Engineer: The target is the epsilon chain of bacterial ATP synthase, and the site puts nonpolar side chains on beta strands beside several carboxylates. How does a nanobody cover the greasy part without stranding the charges?

Analyst: We can follow that through its substitutions. Every structure and outcome here comes from a prediction model, with no measurement of binding.

Engineer: The target sequence is: MAALQVELVAADRKVWEGEASQVSARSVEGDLGVLPGHQPMLCVLAEGEVRINSGGWRTATVDGGFMSVDHDRVTIVAETVDAAGMGS

The starting nanobody is: QVQLVETGGGLVQAGGSLRLSCAASGNLFGILRIGWYRQAPGKQRELVAAIKLLGRLVYADSVQGRFTISRDNAKNAVYLQMNSLTPEDTAVYFCNAQKISEPRLSRIVDYWGQGTQVTVSS

This is the structural model for those sequences.
């Protein structure tokens, strides 16, 4: 089964990385979801939740940022990440 | 790469005003936050004011109500209007931009200007 390779990066640390079946996020232009095979994309994230399905849903809150998708690699970068829901 | 150049520093009497300018050039894509830090002798560099990616303004408690940060996107410039200055505001003021790294977008990098001295005499 194909998987996404996900990194969630804050200004002070790499918050989480791993394989995921899906990522969802809130962009400034609307909510979006990413599955394996998604076309390349770069978007600006609104304040809100980023959800990552990696053996179950994990949730972080970002204060804005960027999300990049390319060849099943998903990188989410934000200045501040509240990672209480990520299960470190 | 990002280049940041500060102007507007100088000597001013207590109660006076100064306006700092920061001209940004280079690859300005991916800025998460841009603004001003300051460092007084023997102290750690501290945040003064910043504009975040989505437009929210942040101020240190010590400058709230006296300093105003603004930007002019056409000129790629960020300004710090400093009013009601006191000797405690004496420091080197640095423009800072926090930007995503390229090409992988997997790191956040800080860029700094050279700094401009602000001296407030009593």

Numbering runs sequentially along each chain, with no antibody scheme. Where do the loops sit?

Analyst: In CDR1, Phe29 lies on target Leu42, Leu32 on Phe66 and Ala78, and Arg33 pairs with Glu79. In CDR2, Lys52 bridges to target Asp63 and Glu79, while Leu53 and Leu54 cover the stretch from Gly64 to Phe66, plus Ala46 and Glu47. In CDR3, Ile100 and Ile108 share target Val77, and Leu105 rests on Ser68.

Engineer: The first trial is F29W/L54F/Q98L/S106R, across all three loops. How does it fare?

Analyst: Predicted binding is reduced. Trp29 adds target Phe66 to its Leu42 contact, and Leu98 rests on Ala11 and Glu79, which glutamine only grazed. Phe54 leaves target Glu47 and Gly64 for Val28 and Val44, and Arg106 loses a faint contact with Glu7. No single substitution can be blamed, and the start remains the working design.

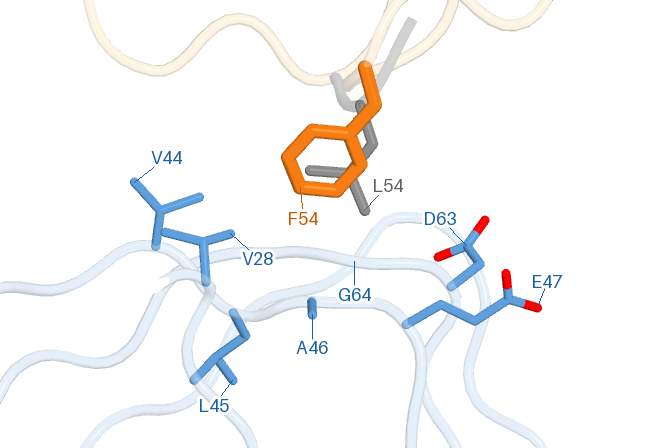
L54F near target Val44, Ala46 and Glu47, with the old side chain gray, the new one orange and target residues blue. The close-ups each come from a single predicted structure, whose polar contacts are dashed; some don't hold up in repeat predictions, and the text doesn't count them.

Engineer: What about S106N alone, in CDR3?

Analyst: It comes out ahead in the prediction and becomes the working design. Like serine, Asn106 only brushes target Glu7, Val9 and Thr75, though it now reaches Val77 too. Binder Arg104 gains a salt bridge to Glu7, and Leu32 leaves target Ala78. The benefit may be indirect, through how the loop sits.

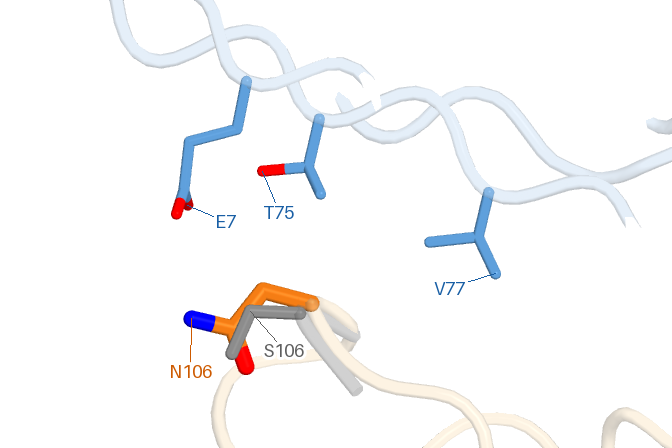
S106N with target Glu7, Thr75 and Val77.

Engineer: And L32Y/I100L/N106L/I108L?

Analyst: Predicted affinity is lower. Tyr32 hydrogen-bonds to the backbone of target Asp63, Leu108 makes a backbone hydrogen bond with Ala11, Leu106 settles on Thr75, and Leu100 keeps the isoleucine's partners. Binder Arg56 and Arg107 gain salt bridges, while Arg104 loses its own, and Arg33 and Leu54 give up some packing. Extra contacts need not mean a better fit, and the set is dropped.

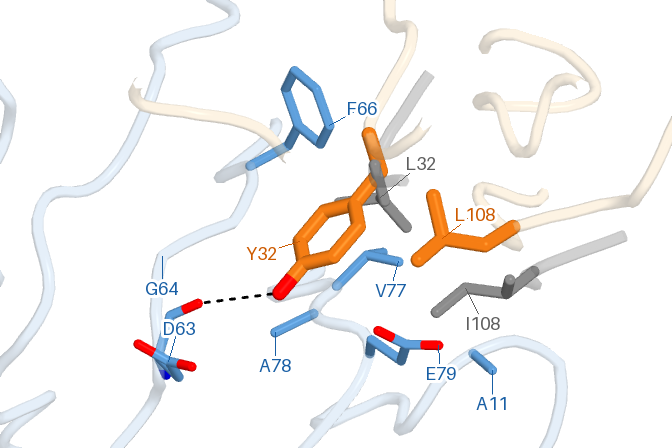
I108L and L32Y with target Ala11, Asp63, Phe66, Val77 and Glu79.

Engineer: What does L53W do in CDR2?

Analyst: This is expected to be a much weaker binder, and the model cannot place it reliably. Leu53 fits against target Val44, Gly65 and Phe66. Glycine lets a neighbor come right up to the backbone, so I infer a close fit with no room for an indole. Leucine stays.

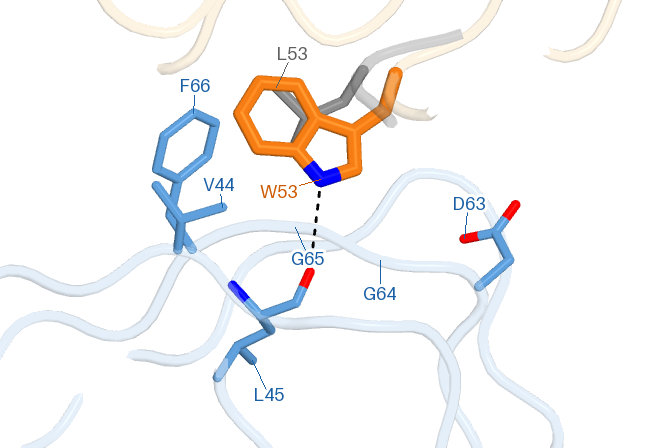
L53W with target Val44, Gly65 and Phe66.

Engineer: How about F29N/G30N in CDR1?

Analyst: The pair falls behind in the prediction and is set aside. Asn29 gives up the phenylalanine's hold on target Leu42, and the bridge from binder Arg104 to Glu7 goes. Asn30 lies against target Phe66, which glycine hardly touched, but an amide is probably poor compensation for lost nonpolar cover.

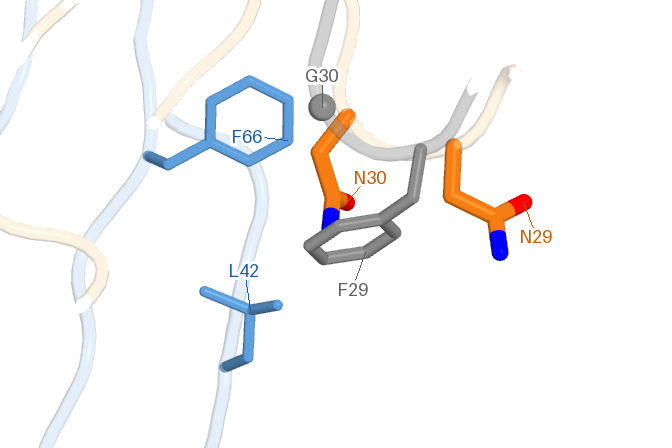
G30N and F29N with target Leu42 and Phe66.

Engineer: Next is I100F, in CDR3.

Analyst: Predicted binding is reduced, so isoleucine stays. Phe100 meets the same target residues, Phe66 and Val77. Binder Phe29, Leu32 and Leu105 pick up contacts while Arg104 loses Glu7, which suggests that the larger ring shifts its surroundings.

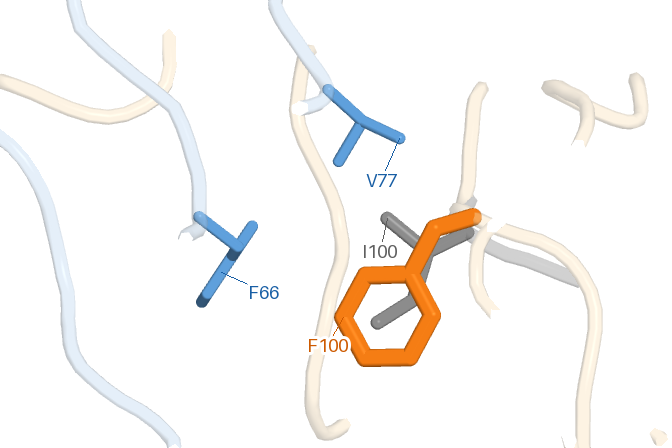
I100F with target Phe66 and Val77.

Engineer: And Q98R, at the base of CDR3?

Analyst: Predicted affinity is higher, and Arg98 joins the working design. Glutamine only skimmed target Ala11 and Glu79. Arginine lies along Glu79 and forms a salt bridge with it, joining binder Arg33 and Lys52 around that carboxylate. The Arg104 bridge to Glu7 disappears here too, so it is evidently dispensable.

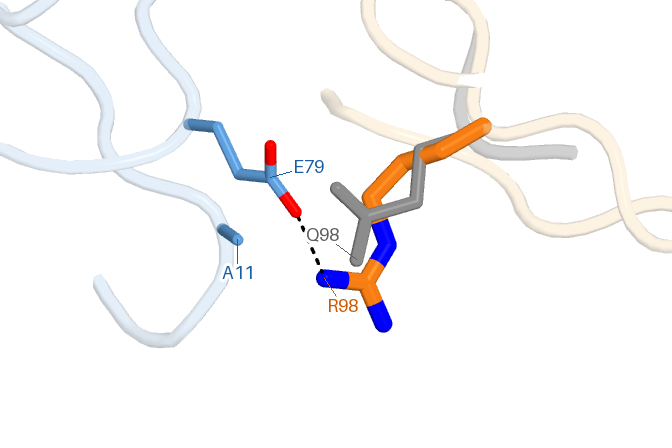
Q98R with target Ala11 and Glu79.

Engineer: What comes of F29S/G30L/I100V/S101N?

Analyst: Predicted binding is improved, and all four carry forward. Ser29 lets go of target Leu42, but Leu30 now covers both Leu42 and Phe66. Val100 keeps Phe66 and Val77 with a smaller side chain, position 101 still has no lasting contact, and binder Leu105 rests on Ser68. Compared with F29N/G30N, leucine may be taking over the nonpolar job, though nothing isolates its contribution.

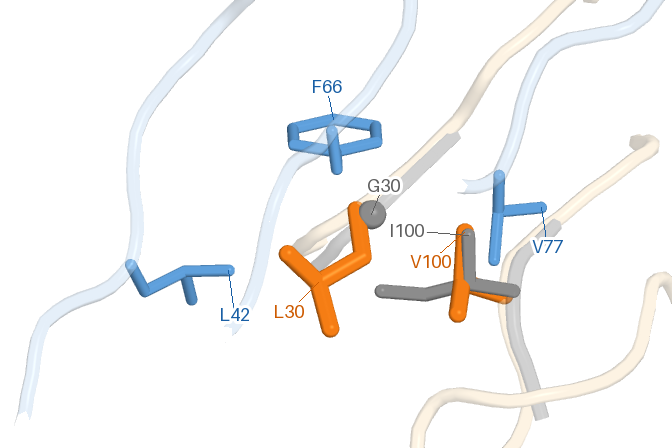
I100V and G30L with target Leu42, Phe66 and Val77.

Engineer: Then I31Q/L32I/L53N/N106K?

Analyst: That lands far behind in the prediction and is discarded. Ile32 leaves target Phe66 for Glu79, and Asn53 merely brushes the Val44, Gly65 and Phe66 surface that leucine covered. Gln31 stays marginal, and Lys106 no longer grazes target Glu7 or Thr75. Uncovering Phe66 at two positions is a plausible cause.

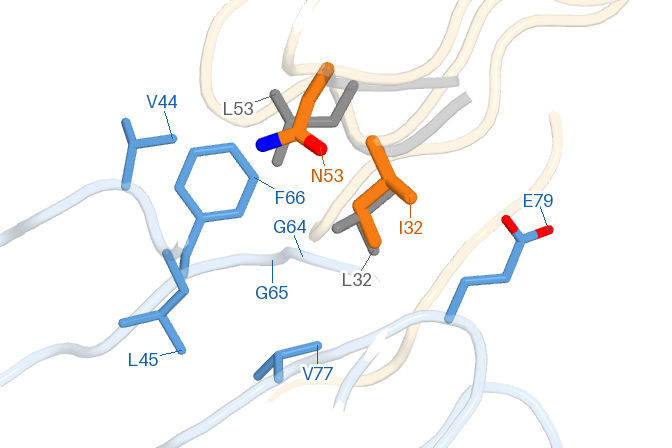
L53N and L32I with target Val44, Gly65, Phe66 and Glu79.

Engineer: What about R56K/P103E, in CDR2 and CDR3?

Analyst: It is expected to be a stronger binder and becomes the working design. Lys56 loses the arginine's salt bridge to target Glu47, and position 103 has no stable contact before or after. Elsewhere, binder Leu54 packs against Glu47, Arg98 reaches Ala11 and Asn106 hydrogen-bonds to Glu7, while Leu105 leaves Ser68. The substituted residues' own contacts do not explain the gain, so the loops may be settling differently.

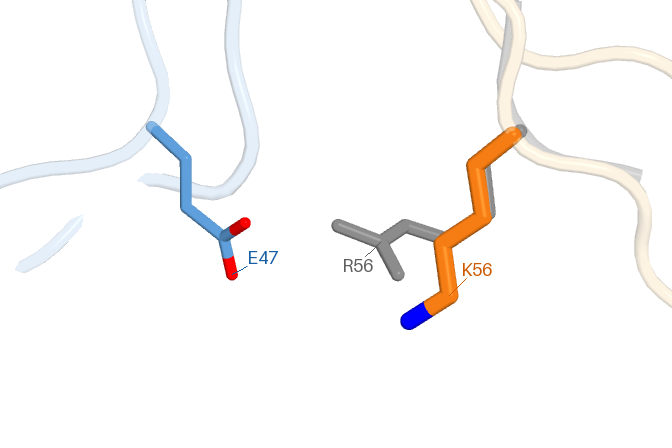
R56K with target Glu47.

Engineer: How does R33Y fare in CDR1?

Analyst: Predicted affinity is much lower, so arginine stays. Tyr33 still lies against target Glu79 but cannot form a salt bridge, and binder Lys52 loses its bridge to Glu79 as well. Arg33 appears to hold a charged network together, which packing alone cannot do.

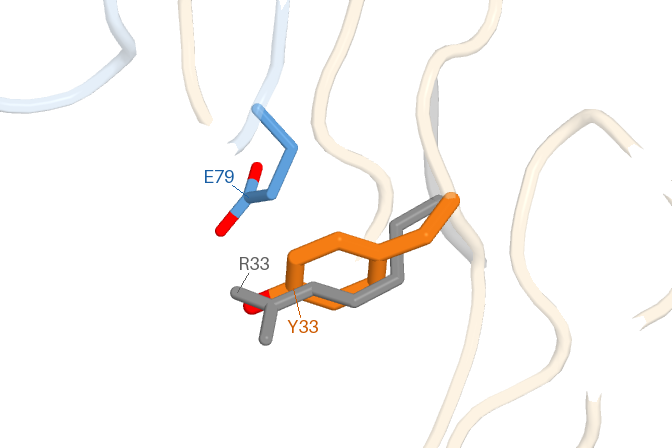
R33Y with target Glu79.

Engineer: And R33Q/R107E?

Analyst: Predicted binding is reduced, and neither is kept. Gln33 scarcely reaches target Glu79, binder Lys52 again loses that bridge, and Arg98 no longer packs there. Position 107 has no persistent contact with either charge, so the neutral residue at 33 is the likelier cause.

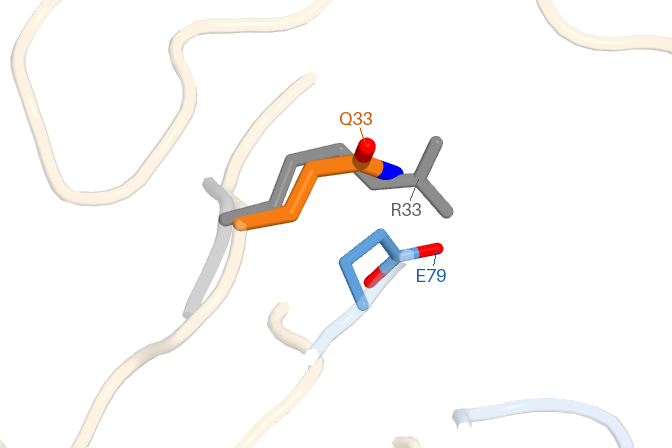
R33Q with target Glu79.

Engineer: What happens with R33L/L54P?

Analyst: It is expected to be a far weaker binder and is dropped. Leu33 touches target Glu79 without pairing with its charge, and the binder's Lys52 bridge to it fails again. Pro54 abandons target Ala46, Glu47 and Gly64 for Val28, and proline also restricts the loop's backbone. Either substitution could contribute.

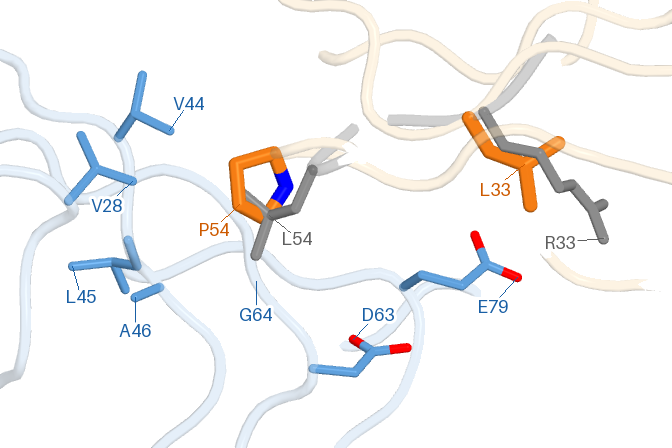
L54P and R33L with target Val28, Ala46, Gly64 and Glu79.

Engineer: What about L30Y, in CDR1?

Analyst: It comes out behind in the prediction. Leu30 by now rests only on target Phe66, and tyrosine adds Leu42, but binder Asn106 loses its hydrogen bond to Glu7. The local contacts offer no clear reason for the loss. Leucine stays.

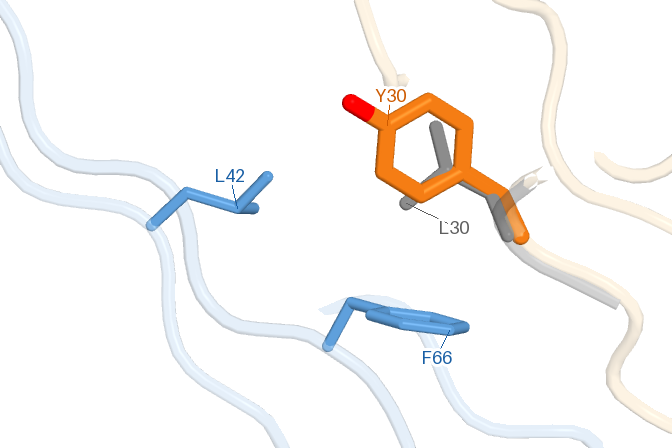
L30Y with target Leu42 and Phe66.

Engineer: And V100M, in CDR3?

Analyst: Predicted affinity is lower, so valine stays. Methionine touches the same target Phe66 and Val77, leaving the contacts uninformative. Taken with I100F, this suggests that a compact, beta-branched side chain fits better than a long or bulky one.

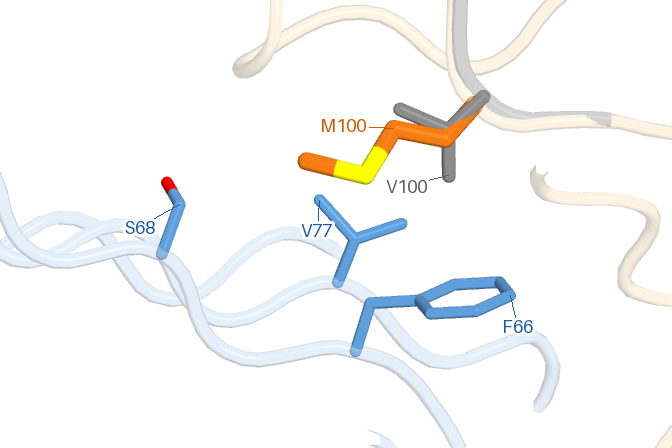
V100M with target Phe66, Ser68 and Val77.

Engineer: How does I31Y/L32R do in CDR1?

Analyst: Predicted binding is greatly reduced, with no trustworthy placement of the nanobody, and the pair is dropped. Ile31 only grazes target Phe66, whereas Leu32 sits against it. Arginine may force a charge onto that nonpolar surface, or tyrosine may crowd the loop.

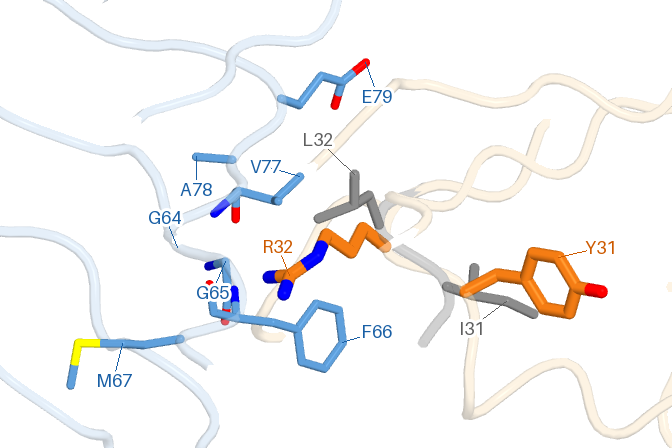
L32R and I31Y, laid onto the earlier design's pose, with target Gly65, Phe66, Val77 and Glu79.

Engineer: Which design is best overall?

Analyst: The one carrying F29S/G30L/R56K/Q98R/I100V/S101N/P103E/S106N. It comes out far ahead of the start in the prediction, with a confidently modelled interface.

Its sequence is: QVQLVETGGGLVQAGGSLRLSCAASGNLSLILRIGWYRQAPGKQRELVAAIKLLGKLVYADSVQGRFTISRDNAKNAVYLQMNSLTPEDTAVYFCNARKVNEERLNRIVDYWGQGTQVTVSS

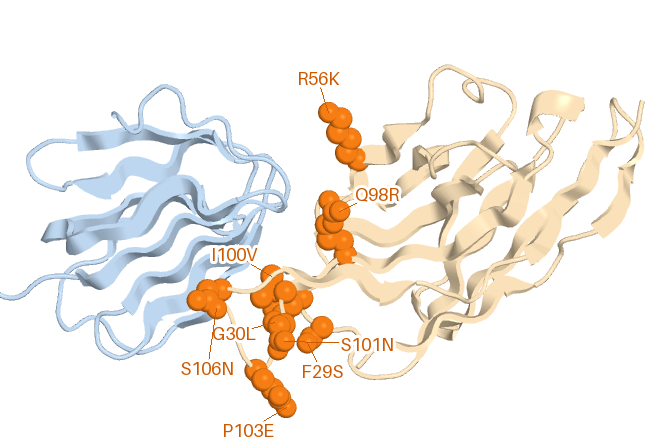
The whole final complex, with the target pale blue, the binder pale orange and side chains that differ from the start as orange spheres.

Engineer: So what does this target want from a binder?

Analyst: The predictions favor modest aliphatic side chains around target Phe66: leucines at binder positions 30, 32 and 53, and valine at 100, which also meets Val77. Binder Leu54 extends the cover to Ala46, Glu47 and Gly64, and Ile108 to Ala10, Ala11 and Val77. They also favor positive charge around target Glu79, from Arg33, Lys52 and Arg98, with Lys52 reaching Asp63 too. At the edge, a small amide at binder position 106 suits target Glu7.

They disfavor removing the charge at binder position 33 and putting aromatics at 30, 53 or 100. Polar or charged residues at 32 and 53, and phenylalanine or proline at 54, also look risky, though those appear only in combinations. A new contact or salt bridge is not enough by itself: the favored designs keep Phe66 snugly covered and the charges around Glu79 paired.